Q: What chemical problem does this site on RNA polymerase subunit sigma-24, from a SAR86 cluster bacterium, pose for a binder?

A: It is a largely helical surface where aromatic and aliphatic side chains lie among charged ones, so a binder must cover greasy patches without stranding charges away from water. All structures and binding outcomes here are computed rather than measured.

Q: The target sequence is: MRFSFNQLERLFSSHQHEFFVAALSITRNGAAAEDVVHDALLAVASLQTQPDNLKAYVYRVIRNKALLQIKQAQRLDTSGLDLDHIDRLSMNELSAEERVFIEQALEKITTLQSNQQQVLLLKFFADLSFKDIAAIMDSSINTVSSWYRRGLQQLQEKCDE

The starting 63-residue minibinder is: SRKESRTAMVIGAAKYLLFLALASGESPEEIRKLKEKIRRLLKKRGLSDEEIEKIIEKVEKSA

Predicted starting complex, target first:
């Protein structure tokens, strides 16, 4: 019933990069992804009872908050606010060569259907199991495996062309 | 931290691009060039040679 603060701290510190990549796979913006992970930590810290699978619960919160962040960022962006400038400043620690390298990877992924994109990003950028990806995407392991296989097949066909 | 997140992005890009090159049947020479680029970028991020080679081996096994 009770939630240990140490348990929560260990979960987030040991999985910080995985949580960040999960958020980034949706937000496509580093600063927004950091905000989503932080907000997810706060949400989990306020829980009255511990979920059966804490890691899976955290990923579900991240997904929901990331989708909201995109919706809010698009609305603010179309209103002329400087949200994009704030987000770009958070990416300033990448070298030009690293940015090009990451962009090349992401460009190929963006040619796929959304679910295929998310599965490939989570598998390669967060090194998650299909079980964890299924929890994030609120889908069965078989469905995730199918999206993975189809996404890879589609990418292989494009490279052959 | 932000540095760890940026490092994870470079690692993810490396794994994905190498996997794609292997799966698409790129020439051994192009794969070698990509591996050398990956080693250079990851070494700059502070990964050890052992860590880098484990990443490359894991991708090769999955391809």
């Amino acid at each position: 019933m009770r939630f240990s603060f140490n348990q929560l701290e260990r979960l987030f510190s040991s999985h910080q990069h995985e949580f960040f990549v999960a958020a980034l796979s949706i937000t496509r913006n580093g600063a927004a992804a950091e905000d989503v992970v932080h907000d997810a930590l706060l949400a989990v810290a306020s829980l009255q009872t511990q979920p059966d699978n804490l890691k899976a619960y955290v990923y579900r919160v991240i997904r929901n908050k990331a989708l909201l962040q995109i919706k809010q960022a698009q609305r603010l962006d179309t209103s002329g606010l400087d949200l994009d400038h704030i987000d770009r400043l958070s990416m300033n620690e990448l070298s030009a060569e690293e940015r090009v390298f990451i962009e090349q990877a992401l460009e190929k992924i963006t040619t796929l259907q959304s679910n295929q994109q998310q599965v490939l990003l989570l598998k390669f950028f967060a090194d998650l199991s299909f079980k964890d990806i299924a929890a994030i995407m609120d889908s069965s392991i078989n469905t995730v495996s199918s999206w993975y296989r189809r996404g890879l097949q589609q990418l292989q066909e494009k490279c052959d062309e | 931290s932000r540095k760890e997140s940026r490092t994870a992005m470079v690692i993810g890009a490396a794994k994905y691009l190498l996997f794609l090159a292997l799966a698409s049947g790129e020439s051994p020479e192009e794969i070698r060039k990509l591996k050398e680029k990956i080693r250079r970028l990851l070494k700059k991020r502070g990964l050890s040679d052992e860590e880098i080679e484990k990443i490359i081996e894991k991708v090769e096994k999955s391809a």

How do they fit together?

A: The binder's first helix runs across the target's F101, I102, F124, F125 and L155. Its second helix adds contacts with target F101, E97 and E98.

Q: What does F19->M do in the binder's first helix?

A: The mutant is predicted to bind more tightly and becomes the current lead. Phenylalanine touches target F124 and L152, while methionine keeps only F124, and binder S24 loses target C159. A flexible chain may fit more comfortably than a ring, but the contacts alone do not explain the gain.

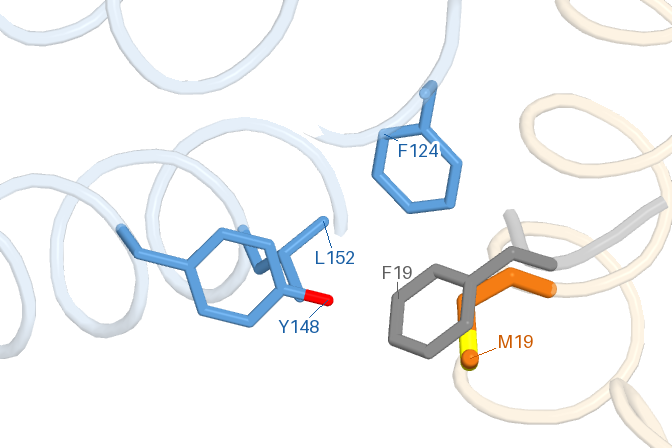
F19->M near target F124, Y148 and L152, with the old side chain gray, the new one orange and target residues blue. These views use one predicted model apiece and draw its polar contacts as dashes; the description keeps to bonds found in a majority of the models.

Q: And V10->K, in the same helix?

A: Predicted binding is much weaker. Valine rests against target E98, while with lysine no reliable binding arrangement emerges. Despite that nearby acid, a long charged chain probably suits the hydrophobic surroundings poorly.

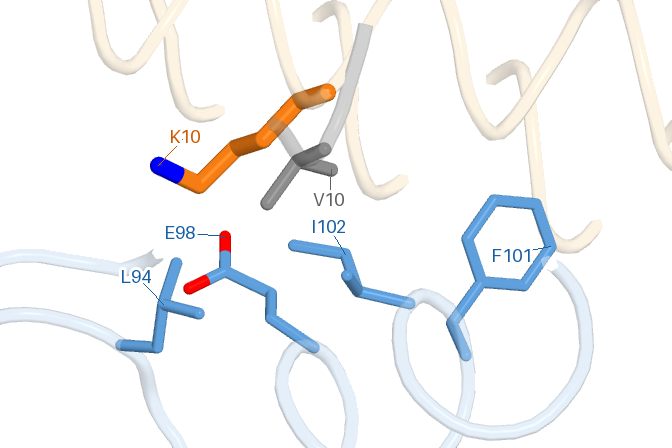
V10->K with target L94, E98, F101 and I102.

Q: What about S5->K, near the binder's N-terminus?

A: It is predicted to bind more weakly. Serine hydrogen-bonds to target H17, whereas lysine touches Q16 and forms a salt bridge with E34. The new ion pair apparently does not make up for the short hydrogen bond.

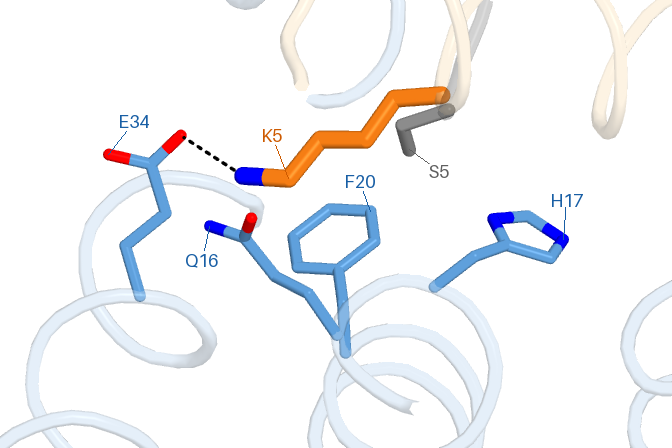
S5->K with target Q16, H17, F20 and E34.

Q: How does K58->Y fare in the third helix?

A: Predicted binding is weaker. Neither residue has a persistent contact with the target, so the interface offers no direct explanation.

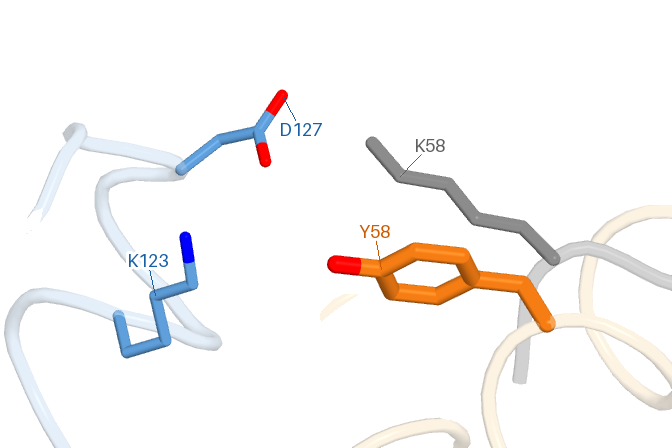
K58->Y with target K123 and D127.

Q: What happens with K15->L in the first helix?

A: This mutant is predicted to bind more weakly. Lysine lies along target F124 and pairs with D127. Leucine meets H17 and F125 instead, and the binder shifts, losing the hydrogen bond from its S5 to target H17. Lysine's combination of a greasy stem and a charged tip may help hold the helix in place.

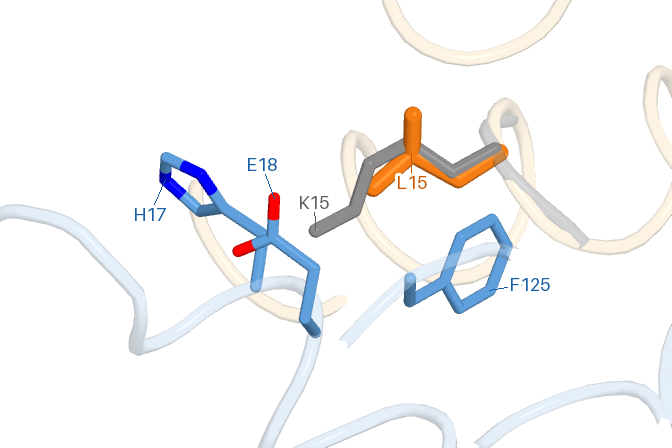
K15->L with target H17, E18 and F125, the old binder laid onto the new pose.

Q: And L17->V, further along that helix?

A: Predicted binding is weaker. Leucine spans target F101, Q104 and A105, but valine reaches only F101. Binder R6 gains a salt bridge with target E93, which seemingly cannot offset the lost packing.

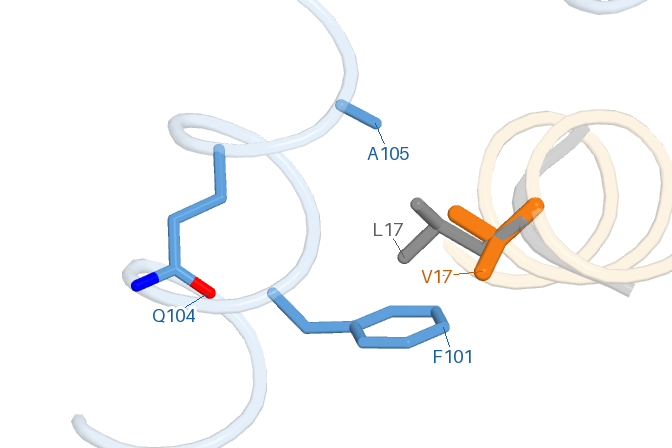
L17->V with target F101, Q104 and A105.

Q: What does A8->R do in the first helix?

A: Predicted binding is stronger, and the current lead now carries it alongside M19. Arginine keeps alanine's contact with target H17, adding a salt bridge to E18 and a hydrogen bond to the backbone of A126. Binder S5 also settles against H17. The long side chain probably helps by reaching polar partners that alanine cannot.

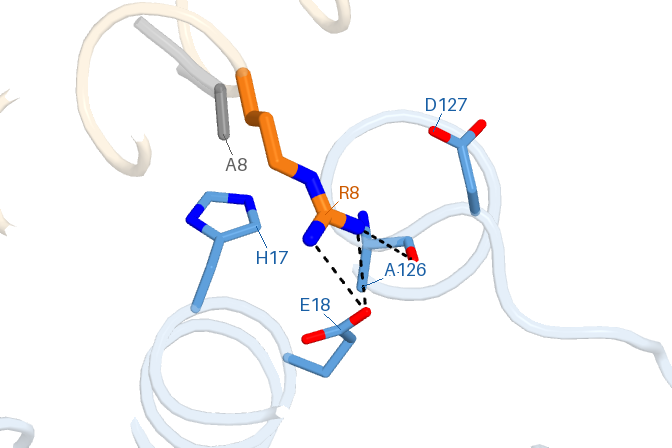
A8->R with target H17, E18, A126 and D127.

Q: How about A13->G, in the middle of that helix?

A: The mutant is predicted to bind more weakly. Alanine's methyl nestles among target F101, I102 and F125, while glycine only grazes F101, A105 and F125. Binder R8, L20 and L34 each lose a contact too. Removing the methyl likely leaves a gap and makes the helix less stable.

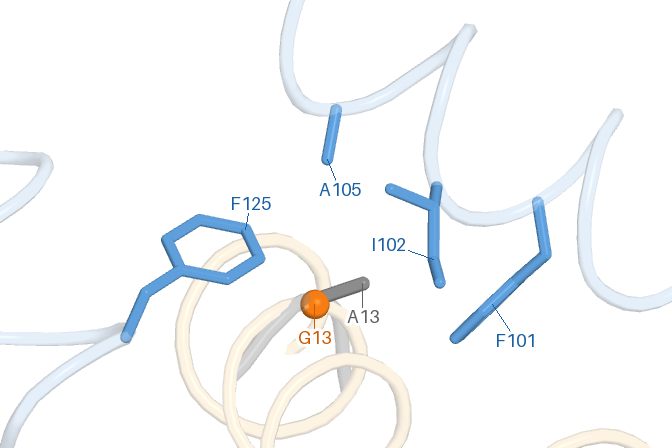
A13->G with target F101, I102, A105 and F125.

Q: And L41->V, in the second helix?

A: Predicted binding is far weaker. Both residues touch target E97 and F101, though F101 now meets binder I38 in place of L34. Valine is shorter and less favorable in helices, so it may unsettle this helix, but the contact changes hardly account for so large a drop.

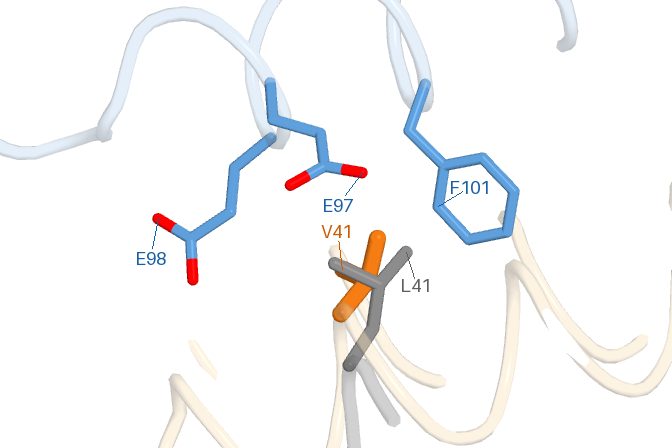
L41->V with target E97, E98 and F101.

Q: What comes of Y16->F in the first helix?

A: It is predicted to bind more tightly, and joins R8 and M19 in the current lead. Both rings contact target A105, K108, I109, F124 and L155. That pocket is mostly nonpolar, so dropping the hydroxyl plausibly avoids the cost of taking a polar group out of water.

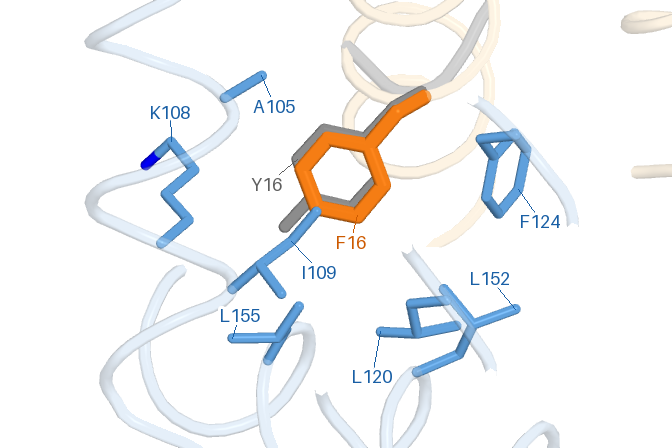
Y16->F with target A105, K108, I109, L120, F124, L152 and L155.

Q: What about K37->Q in the second helix?

A: Predicted binding is about the same, so the current lead stays. Glutamine leans on target F101 as lysine does, suggesting that this contact depends on the stem rather than the charge.

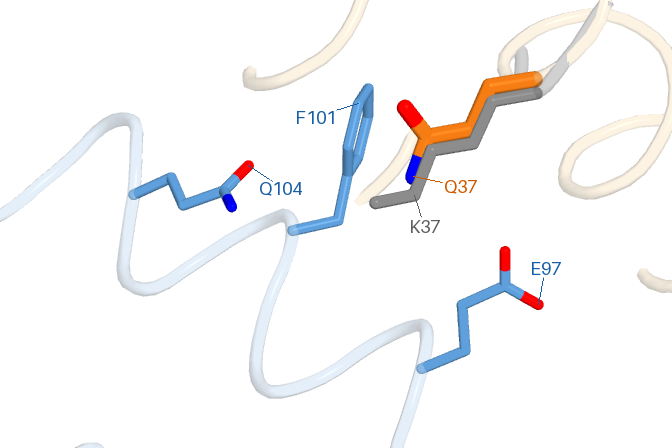
K37->Q with target E97, F101 and Q104.

Q: And A23->I, toward the end of the first helix?

A: Predicted binding is essentially unchanged, and alanine is kept. Both residues touch target Q156 and hydrogen-bond to it through their backbone. Isoleucine also reaches L152, and binder S24 regains target C159, but extra contact at this edge seems to add little.

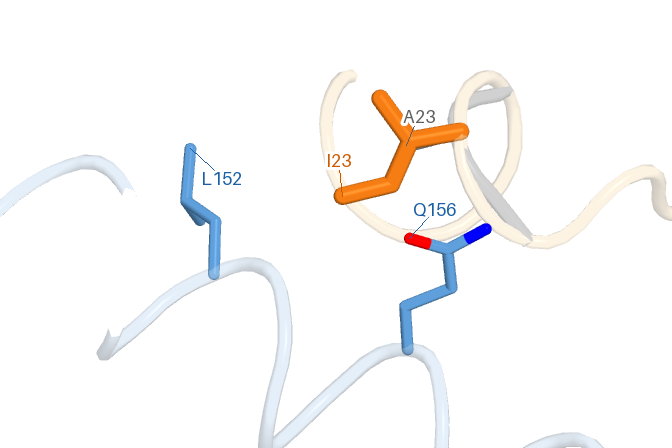
A23->I with target L152 and Q156.

Q: How does M9->F fare in that helix?

A: It is predicted to bind about as tightly, so methionine remains. Both contact target H17 and F125, but the ring trades I102 for F20 and L24, while binder R6 pairs with target E93. One hydrophobic patch appears to substitute for another.

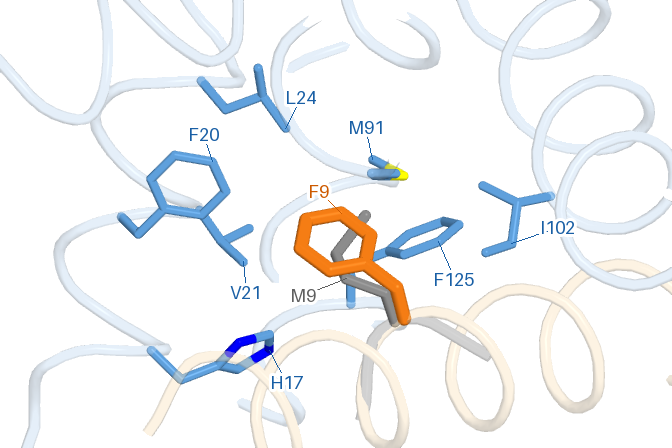
M9->F with target H17, F20, L24, I102 and F125.

Q: What does K43->R do in the second helix?

A: Predicted binding hardly moves, and lysine stays. Neither residue engages the target consistently, and the charge is conserved. Binder L34 loses its contact with target F101 at no apparent cost.

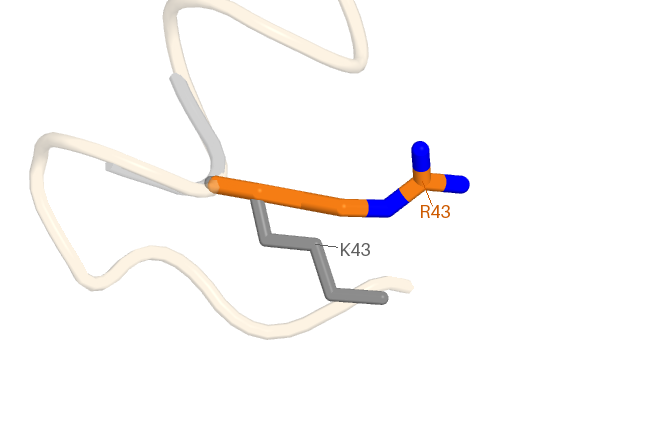
K43->R, with no target residue close enough to draw.

Q: And R40->Y, in the same helix?

A: Predicted binding is similar, so arginine is retained. Its salt bridge with target E97 gives way to tyrosine's hydrogen bond and packing against the same residue, apparently an even exchange.

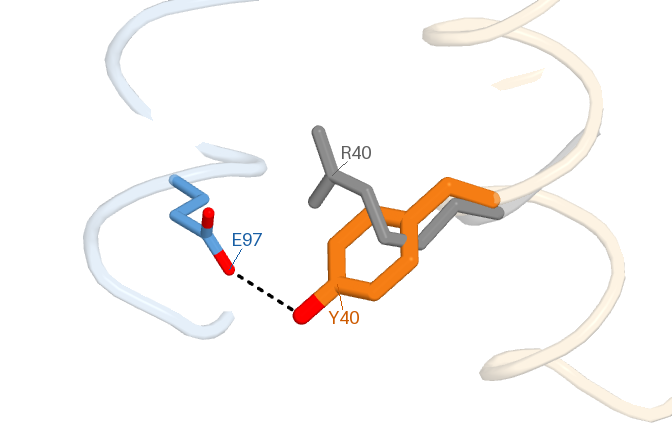
R40->Y with target E97.

Q: What about V59->T in the third helix?

A: There is no real change in predicted binding, and valine stays. The side chains are similar in shape, and neither makes lasting contact with the target.

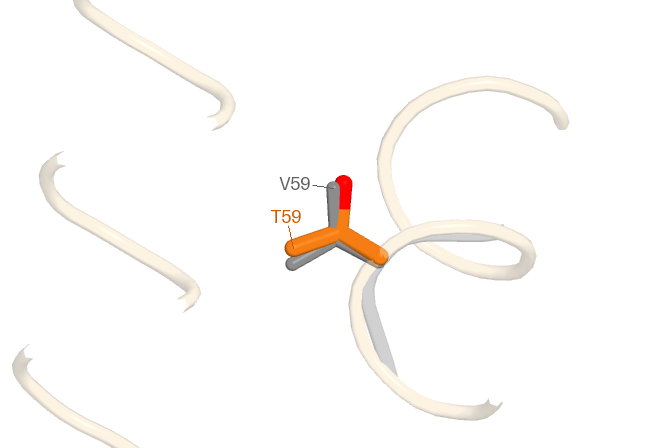
V59->T, with no target residue near enough to show.

Q: What happens with G12->L in the first helix?

A: The mutant is predicted to bind far more weakly. Glycine just brushes target F124 and F125, while leucine presses against E18 and F125. Binder R8, A13 and K15 lose target H17, F125 and F124 respectively, although the N-terminus finds new contacts. The bulk probably wedges the helix away from the surface.

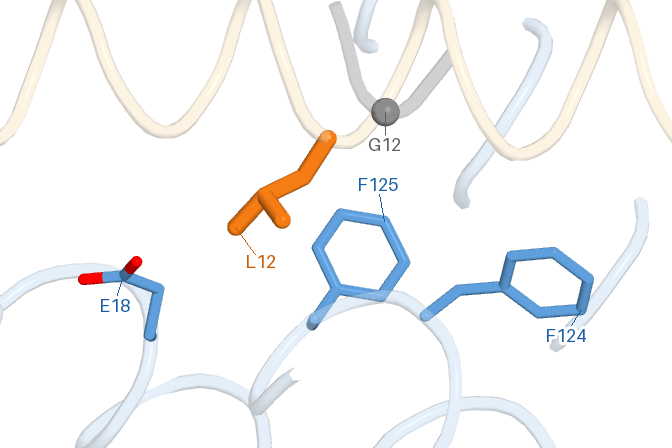
G12->L with target E18, F124 and F125.

Q: Which design is best overall?

A: The one combining F19->M, A8->R and Y16->F. It is predicted to bind much more tightly than the starting design, with a confidently modelled interface.

Its sequence is: SRKESRTRMVIGAAKFLLMLALASGESPEEIRKLKEKIRRLLKKRGLSDEEIEKIIEKVEKSA

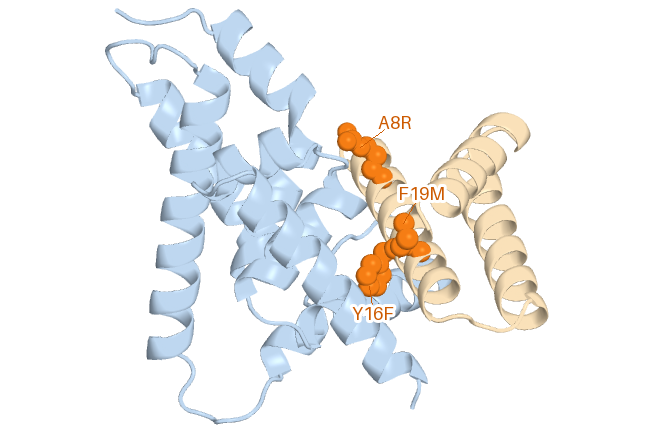
The whole final complex, with the target pale blue, the binder pale orange and the side chains changed from the start as orange spheres.

Q: So what does this target want from a binder?

A: The predictions favor a closely fitted hydrophobic face on the first helix. Binder G12 leaves room for target F124 and F125, A13 supplies a methyl, and V10 provides a compact nonpolar group. Phenylalanine suits the pocket at binder position 16, methionine suits 19, and either serves at 9. Leucines at 17 and 41 cover target F101 from both interface helices.

Around that core, the predictions favor polar groups with specific partners: binder S5 with target H17, R8 with E18, and K15 with D127. Binder positions 23, 37 and 40 appear more tolerant. They argue against leucine at 12 or 15, lysine at 5 or 10, glycine at 13, valine at 17 or 41, and tyrosine at 58. More contacts alone do not guarantee stronger predicted binding, since each side chain must suit the space and polarity around it.